Design review of a minibinder against ribosomal protein L35Ae

A tryptophan, set among small hydrophobic side chains and arginines on a surface of β-strands, was the most distinctive residue of the site on eukaryotic ribosomal protein L35Ae. All structures were modelled, and whether a mutation helped or hurt binding was calculated, with no experimental check.

Target sequence: MATDRLYSKGRVLGYERAMRNQNPNTSLIQVEGVQTTKDAQFYLGKRIAYVYRAKREVNGSKIRVIWGRIARTHGTNGVVKARFRNNLPPKSFGASVRIVSSQGT

Starting sequence of the 93-residue minibinder: ESKEELMEEFKNVAFEQAKKQGISLEDLAFIIILALQAYLKKNGGDDESYSYYYSMIYAALGNEKKFMKFLKKFNKEDLEQALKVFKKELKKQ

Predicted complex (target, then binder):
Amino acid sequence: MATDRLYSKGRVLGYERAMRNQNPNTSLIQVEGVQTTKDAQFYLGKRIAYVYRAKREVNGSKIRVIWGRIARTHGTNGVVKARFRNNLPPKSFGASVRIVSSQGT
Amino acid sequence: ESKEELMEEFKNVAFEQAKKQGISLEDLAFIIILALQAYLKKNGGDDESYSYYYSMIYAALGNEKKFMKFLKKFNKEDLEQALKVFKKELKKQ
Repeated sequence: MATDRLYSKGRVLGYERAMRNQNPNTSLIQVEGVQTTKDAQFYLGKRIAYVYRAKREVNGSKIRVIWGRIARTHGTNGVVKARFRNNLPPKSFGASVRIVSSQGT
Repeated sequence: ESKEELMEEFKNVAFEQAKKQGISLEDLAFIIILALQAYLKKNGGDDESYSYYYSMIYAALGNEKKFMKFLKKFNKEDLEQALKVFKKELKKQ
């Protein structure tokens, strides 16, 4: 799925499951408008951002971001696996993420 | 054409046109940092740098005076490139 927009939106579904446990290093992301593995492949390697509001200000703002990259497709329904520079907190489940769709290459 | 004219246009697009289009501050800050990607790559941008600039841009969008002060850091060529990308993306919103 190619797009002219600088970014696409997605939603955090949860952590990847490893054995009988969660793997917090990898989060599952549903990319909006993507329903197949073929379309999800476009997003491999793209940068992804989780934007959240913290309680304390940094640089004059309470808004912060955790950056990551989309590593692999997951399943057949357009879900992807993303690895973030810092593990996403559990409160991120159900929250929006932003995926940079213009590579600049 | 002049740096001051580019800064004024950037401000007007960010505070007037984007508001008219109903773009949230979170999305607006995100669009602006992506419009600055060429500058950030040229200046060694990494994920930590992008996080730092995102917070700074979000804060700068607090009012027009803060935003103009933020824009002063960039030379004319970087502003012109960023404004071009910014306007293009807003047309797609």

In the starting model, binder helices 2 and 3 met around that tryptophan, W67. Helix 2 also lay against target Y7, K9, R98 and V100, while helix 3 ran past target V65 and I63 to the loop at N59 and G60. Helix 5 faced the target's N-terminal D4, R5 and L6.

Round 1. Y54E, in binder helix 3, was computed to be strongly unfavorable. The tyrosine had rested on target V51, I63 and V65, and with glutamate no reliable binding pose emerged. Replacing an aromatic ring with a charge probably left this hydrophobic patch without a suitable partner. The starting design was retained.

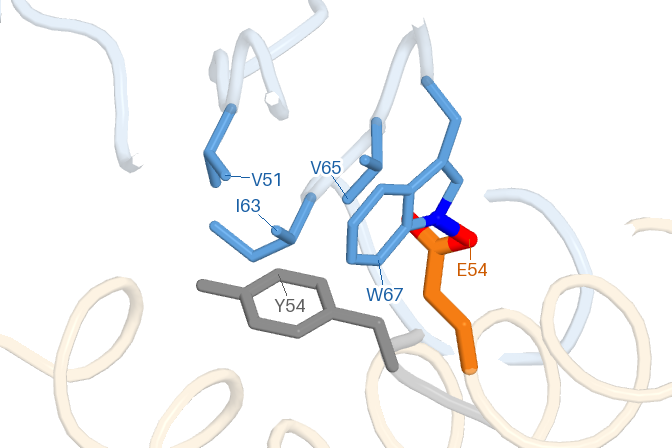
Y54E is shown with the old side chain in gray, the new one in orange, and target V51, I63, V65 and W67 in blue. These views use one predicted model apiece and draw its polar contacts as dashes; the discussion ignores those that don't recur across predictions.

Round 2. With A35S in helix 2, predicted affinity rose. Alanine had made no consistent contact with the target and serine only grazed target L6, but binder Q37 gained a hydrogen bond to target S102. The benefit may therefore have been indirect, through a small shift in how the helix sat. A35S was carried forward.

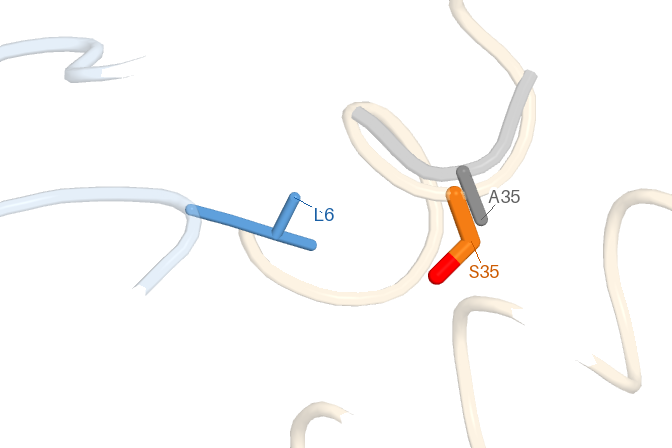
A35S is shown beside target L6.

Round 3. D27S, in helix 2, lowered predicted affinity relative to the best design so far. Aspartate had formed salt bridges with target K9 and R98, whereas serine offered only a hydrogen bond to R98. These basic residues appeared to prefer a negative charge to a neutral hydroxyl, and D27 stayed.

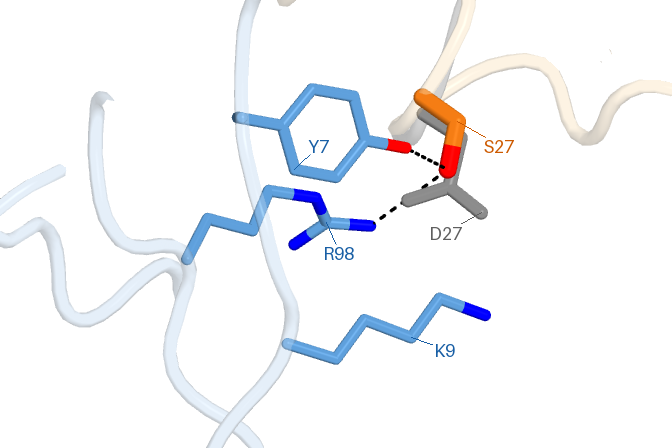
D27S is shown with target Y7, K9 and R98.

Round 4. F30W, also in helix 2, was computed to be unfavorable and was dropped. Phenylalanine had nestled among target Y7, A49, W67, R98 and V100. Tryptophan reached V51 but lost Y7 and V100, suggesting that the larger ring sat differently in the hollow. A new hydrogen bond from the backbone of binder D47 to target W67 did not compensate.

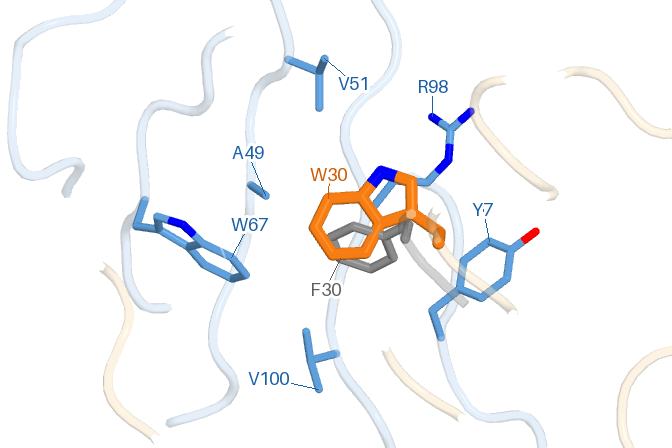
F30W is shown among target Y7, A49, V51, W67, R98 and V100.

Round 5. Predicted affinity fell with E26D in helix 2, so glutamate was kept. Although E26 had paired with target R98 in the starting model, in the best design so far it only brushed target V51, I63 and R98. The shorter aspartate brushed R98 alone. Such faint contacts did little to explain the loss.

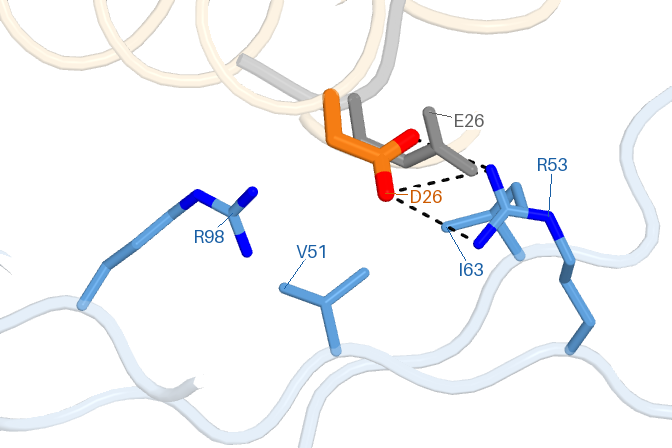
E26D is shown near target V51, R53, I63 and R98.

Round 6. E89Q, in helix 5, was computed to be unfavorable. Glutamate had lain against target R5 and L6, forming a salt bridge with R5 and a hydrogen bond to the L6 backbone. Glutamine added a hydrogen bond to the target D4 backbone but gave up the salt bridge, a likely cause of the decline. Binder K92 and Q93 also lost contacts with R5, and binder Q37 its bond to target S102. The mutation was discarded.

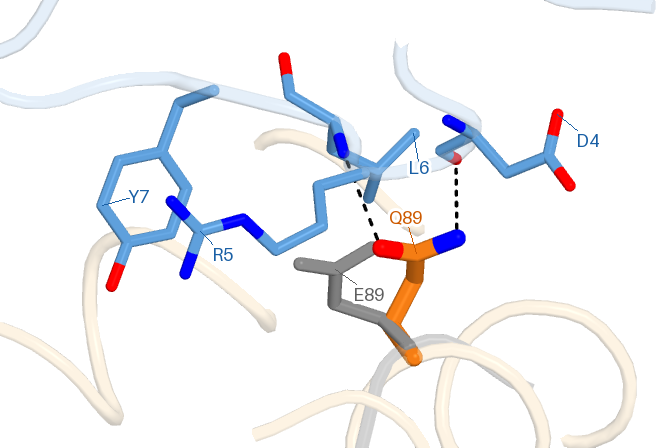
E89Q is shown with target D4, R5, L6 and Y7.

Round 7. K92R, in helix 5, left predicted affinity essentially unchanged. Like lysine, arginine leaned on target D4 and R5, formed a salt bridge with D4 and hydrogen-bonded to its backbone. Either positive side chain seemed able to fill this role, and lysine remained.

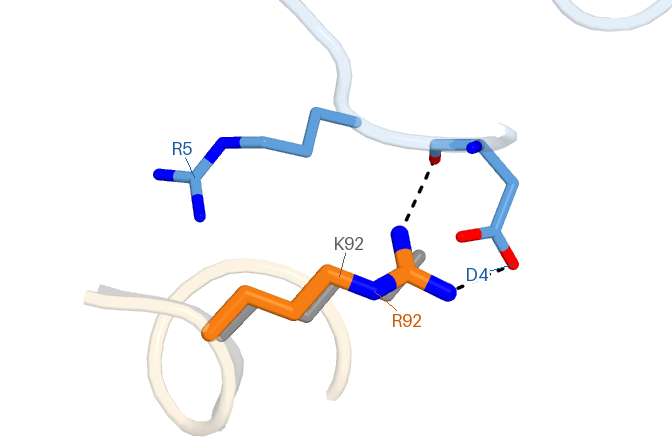
K92R is shown beside target D4 and R5.

Round 8. E89D, in helix 5, raised predicted affinity. Aspartate preserved the packing against target R5 and L6, the salt bridge with R5 and the hydrogen bond to the L6 backbone, so the contacts alone did not explain the gain. Possibly the shorter acid sacrificed less flexibility to make them. The best design so far now carried A35S/E89D.

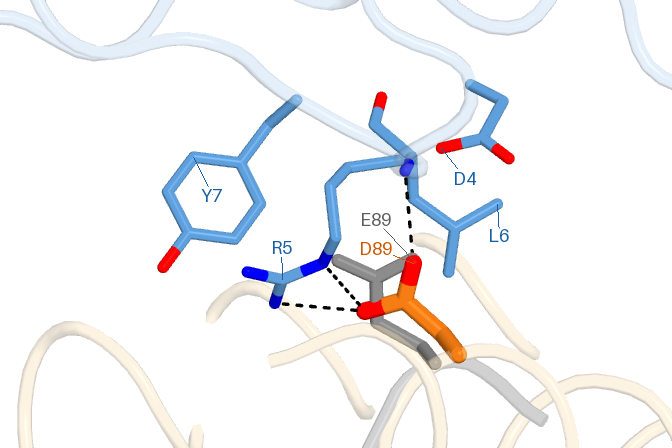
E89D is shown with target D4, R5, L6 and Y7.

Round 9. The charge reversal E26R, in helix 2, was computed to be unfavorable and was set aside. Glutamate had only skimmed target R98, while arginine settled against target V51. A positive charge near R98 may have cost more than that packing returned, although the E26D result suggested that side-chain length mattered too.

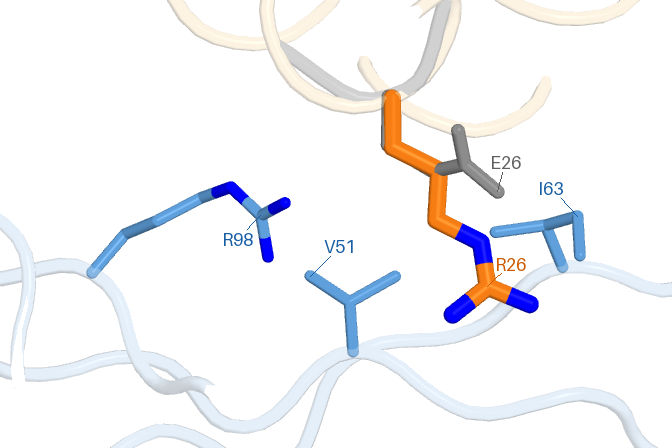
E26R is shown near target V51, I63 and R98.

Round 10. With I31K in helix 2, predicted affinity fell. Isoleucine had packed against target Y7, but lysine made only glancing contact with L6 and Y7. Binder D27 gained a hydrogen bond to Y7, while binder D89 lost its salt bridge with target R5. The tyrosine ring was probably better served by a hydrophobic neighbor, and isoleucine stayed.

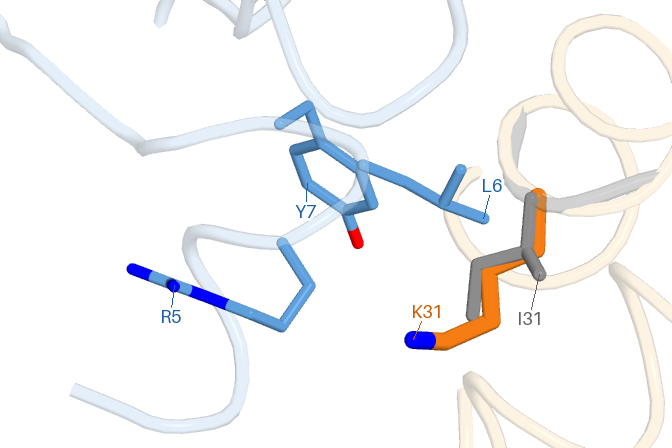
I31K is shown with target R5, L6 and Y7.

Round 11. A59S, in helix 3, was computed to be unfavorable and was not adopted. Serine kept alanine's contact with target G60 and added a hydrogen bond to the backbone of target N59. The contacts gave no clear reason for the loss, though stripping water from a hydroxyl can cost more than its new bond repays.

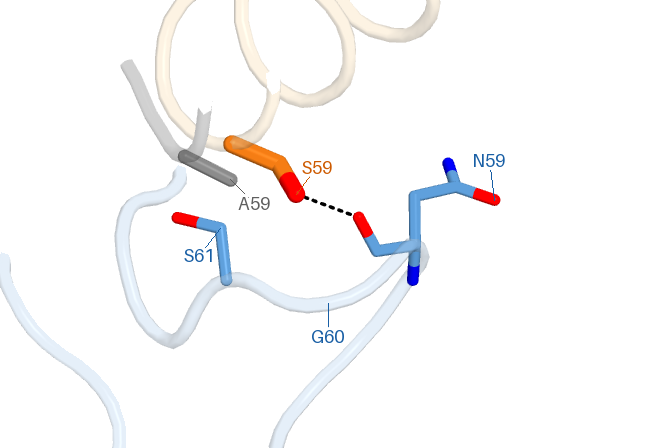
A59S is shown beside target N59, G60 and S61.

Round 12. Predicted affinity fell sharply with F30V in helix 2. Phenylalanine had spanned target Y7, A49, W67, R98 and V100, and the valine variant could not be placed on the target with confidence. Valine was presumably too small for a space in which tryptophan had seemed too bulky. F30 was retained.

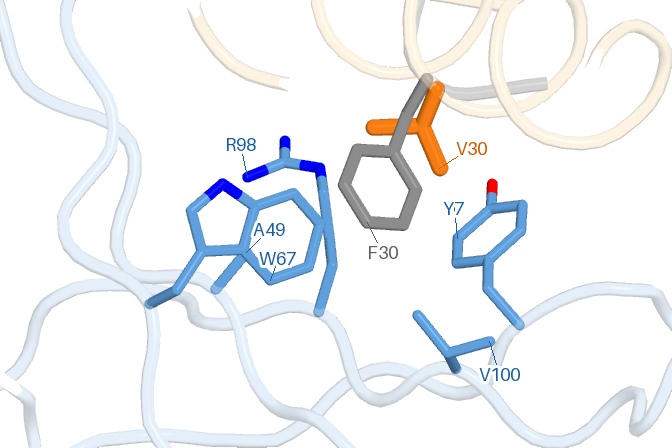
F30V is shown overlaid on the earlier design's pose, with target Y7, A49, W67, R98 and V100.

Round 13. I33L, in helix 2, was computed to be favorable. Isoleucine had had no lasting contact with the target, whereas leucine packed against target W67, and the backbone of binder G45 gained a hydrogen bond to target R47. Moving the side-chain branch farther from the backbone probably brought it within reach of the indole. The best design so far became I33L/A35S/E89D.

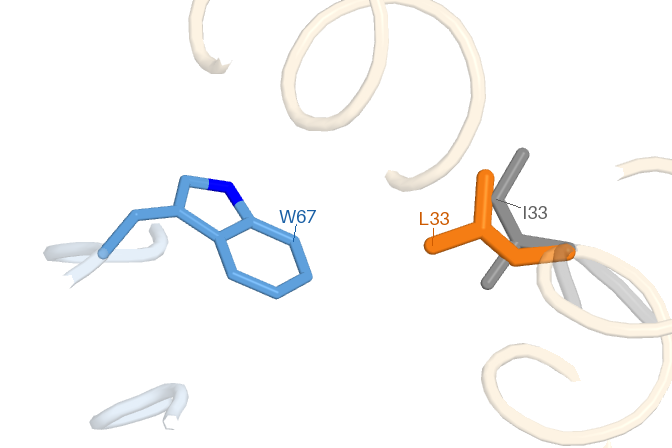
I33L is shown beside target W67.

Round 14. V85I, in helix 5, was computed to be roughly neutral. Both side chains rested on target L6, and the extra carbon brought no new partner. The position seemed to tolerate either branched hydrophobic residue, and valine was kept.

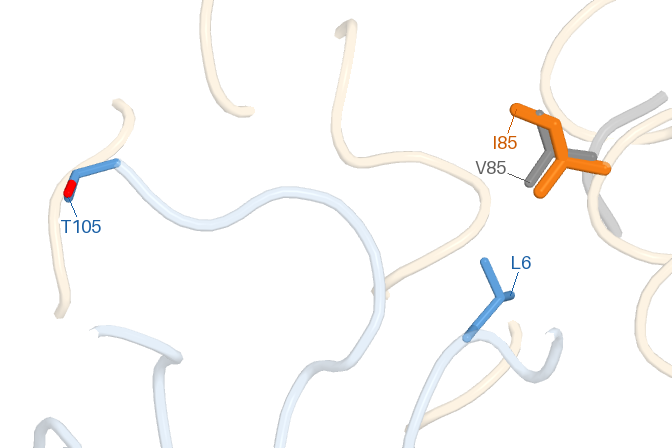
V85I is shown with target L6 and T105.

Round 15. G45Y, in the loop before helix 3, lowered predicted affinity and was rejected. Glycine's backbone hydrogen bond to target R47 disappeared, and tyrosine found no stable partner. Binder E26 gained a salt bridge with target R98, but binder F30 and S55 lost contacts with target V100 and S61, respectively. The loop may have needed glycine's conformational freedom to approach R47.

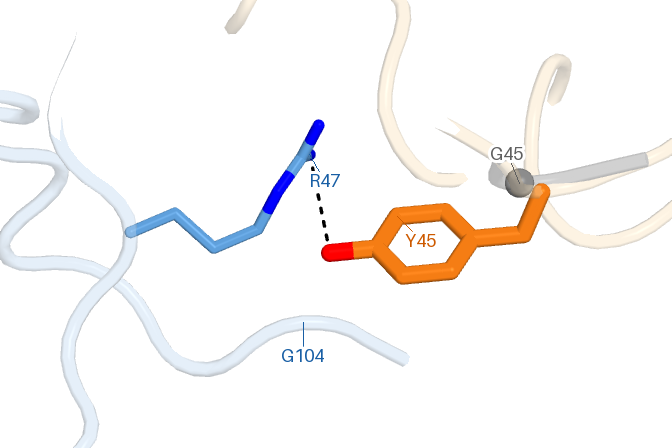
G45Y is shown near target R47 and G104.

Round 16. D89M, in helix 5, was computed to be highly unfavorable. Methionine still touched target L6 but lost the hydrogen bond to its backbone and all contact with target R5. Binder D27 and S55 gained hydrogen bonds, while binder E26, I31 and Q37 lost contacts with target R53, Y7 and S102, respectively. Together with E89Q, this pointed to a need for a carboxylate, and aspartate stayed.

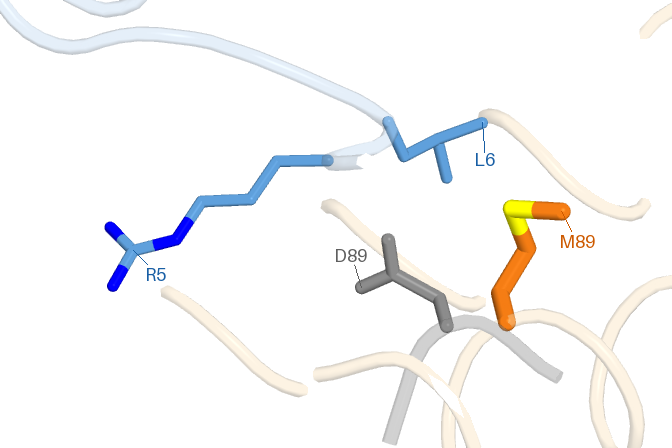
D89M is shown beside target R5 and L6.

Round 17. L33N, in helix 2, brought a large fall in predicted affinity. Leucine's packing against target W67 vanished, and asparagine made no persistent contact. Binder Q37 and G45 lost their hydrogen bonds to target S102 and R47, and binder S55 switched from the backbone of target V58 to that of I63. Since isoleucine had also missed W67, both shape and nonpolar character appeared to matter. Leucine remained.

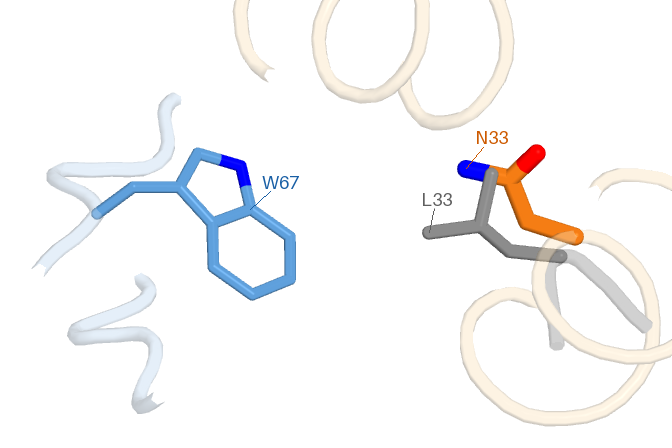
L33N is shown beside target W67.

Round 18. Predicted affinity fell steeply with L34N in helix 2. Leucine had covered target L6 and V100, and the asparagine variant yielded no dependable model of the complex. A polar amide was probably a poor match for these aliphatic side chains, and the mutation was dropped.

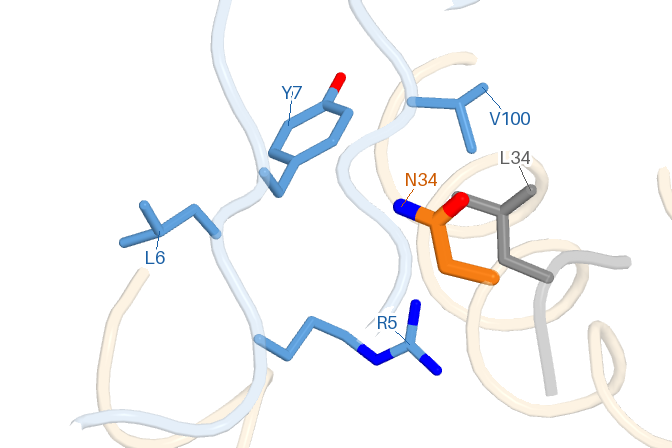
L34N is shown with target R5, L6, Y7 and V100.

Round 19. D27T, in helix 2, was computed to be unfavorable and was not kept. Like serine, threonine replaced the salt bridges to target K9 and R98 with a hydrogen bond to R98. Binder E26 moved from target R53 to R98 and V51, while binder F30 and I31 lost contact with target V100 and Y7, respectively. The missing charge was again the likeliest cause.

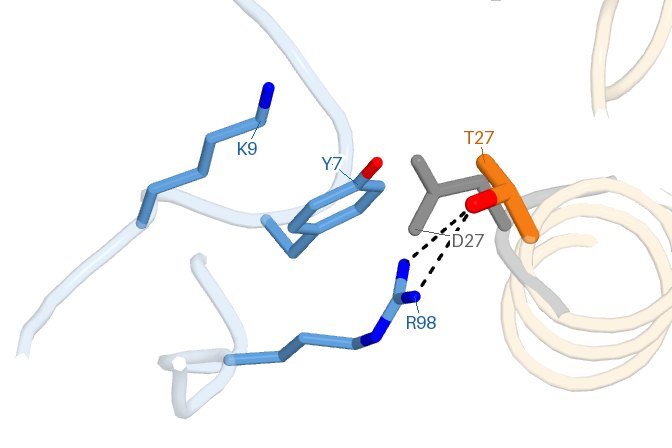
D27T is shown with target Y7, K9 and R98.

The best design overall was I33L/A35S/E89D, with a confidently modelled interface and a predicted affinity far above that of the start.

Final sequence: ESKEELMEEFKNVAFEQAKKQGISLEDLAFIILLSLQAYLKKNGGDDESYSYYYSMIYAALGNEKKFMKFLKKFNKEDLEQALKVFKKDLKKQ

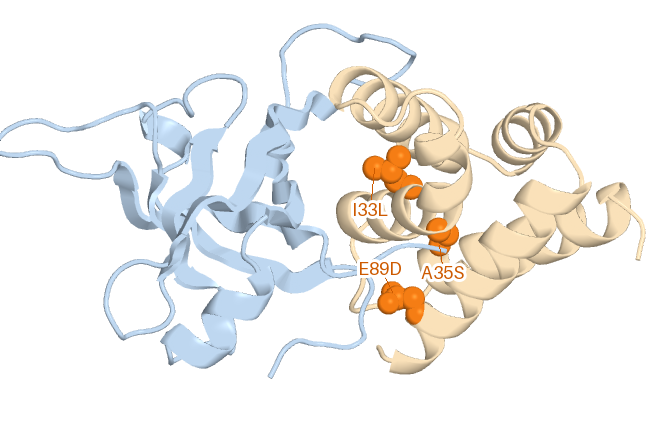
The whole final complex is shown with the target in pale blue, the binder in pale orange and the side chains that differ from the start as orange spheres.

The predictions favored a binder with a closely fitted hydrophobic center. That meant phenylalanine at 30 between target Y7 and W67, isoleucine at 31 on Y7, leucine at 33 on W67, leucine at 34 over L6 and V100, and tyrosine at 54 over V51, I63 and V65. Around this center they favored complementary charges: aspartate at 27 for target K9 and R98, and an acid at 89, preferably aspartate, for target R5. Glutamate at 26, serine at 35, glycine at 45 and alanine at 59 were preferred for less certain reasons, while position 85 accepted valine or isoleucine and position 92 lysine or arginine.

The predictions argued against polar or charged side chains in the hydrophobic center, a larger or smaller residue at 30, and removing the charge at 27 or 89. An added hydrogen bond was not by itself a reliable sign of higher predicted affinity.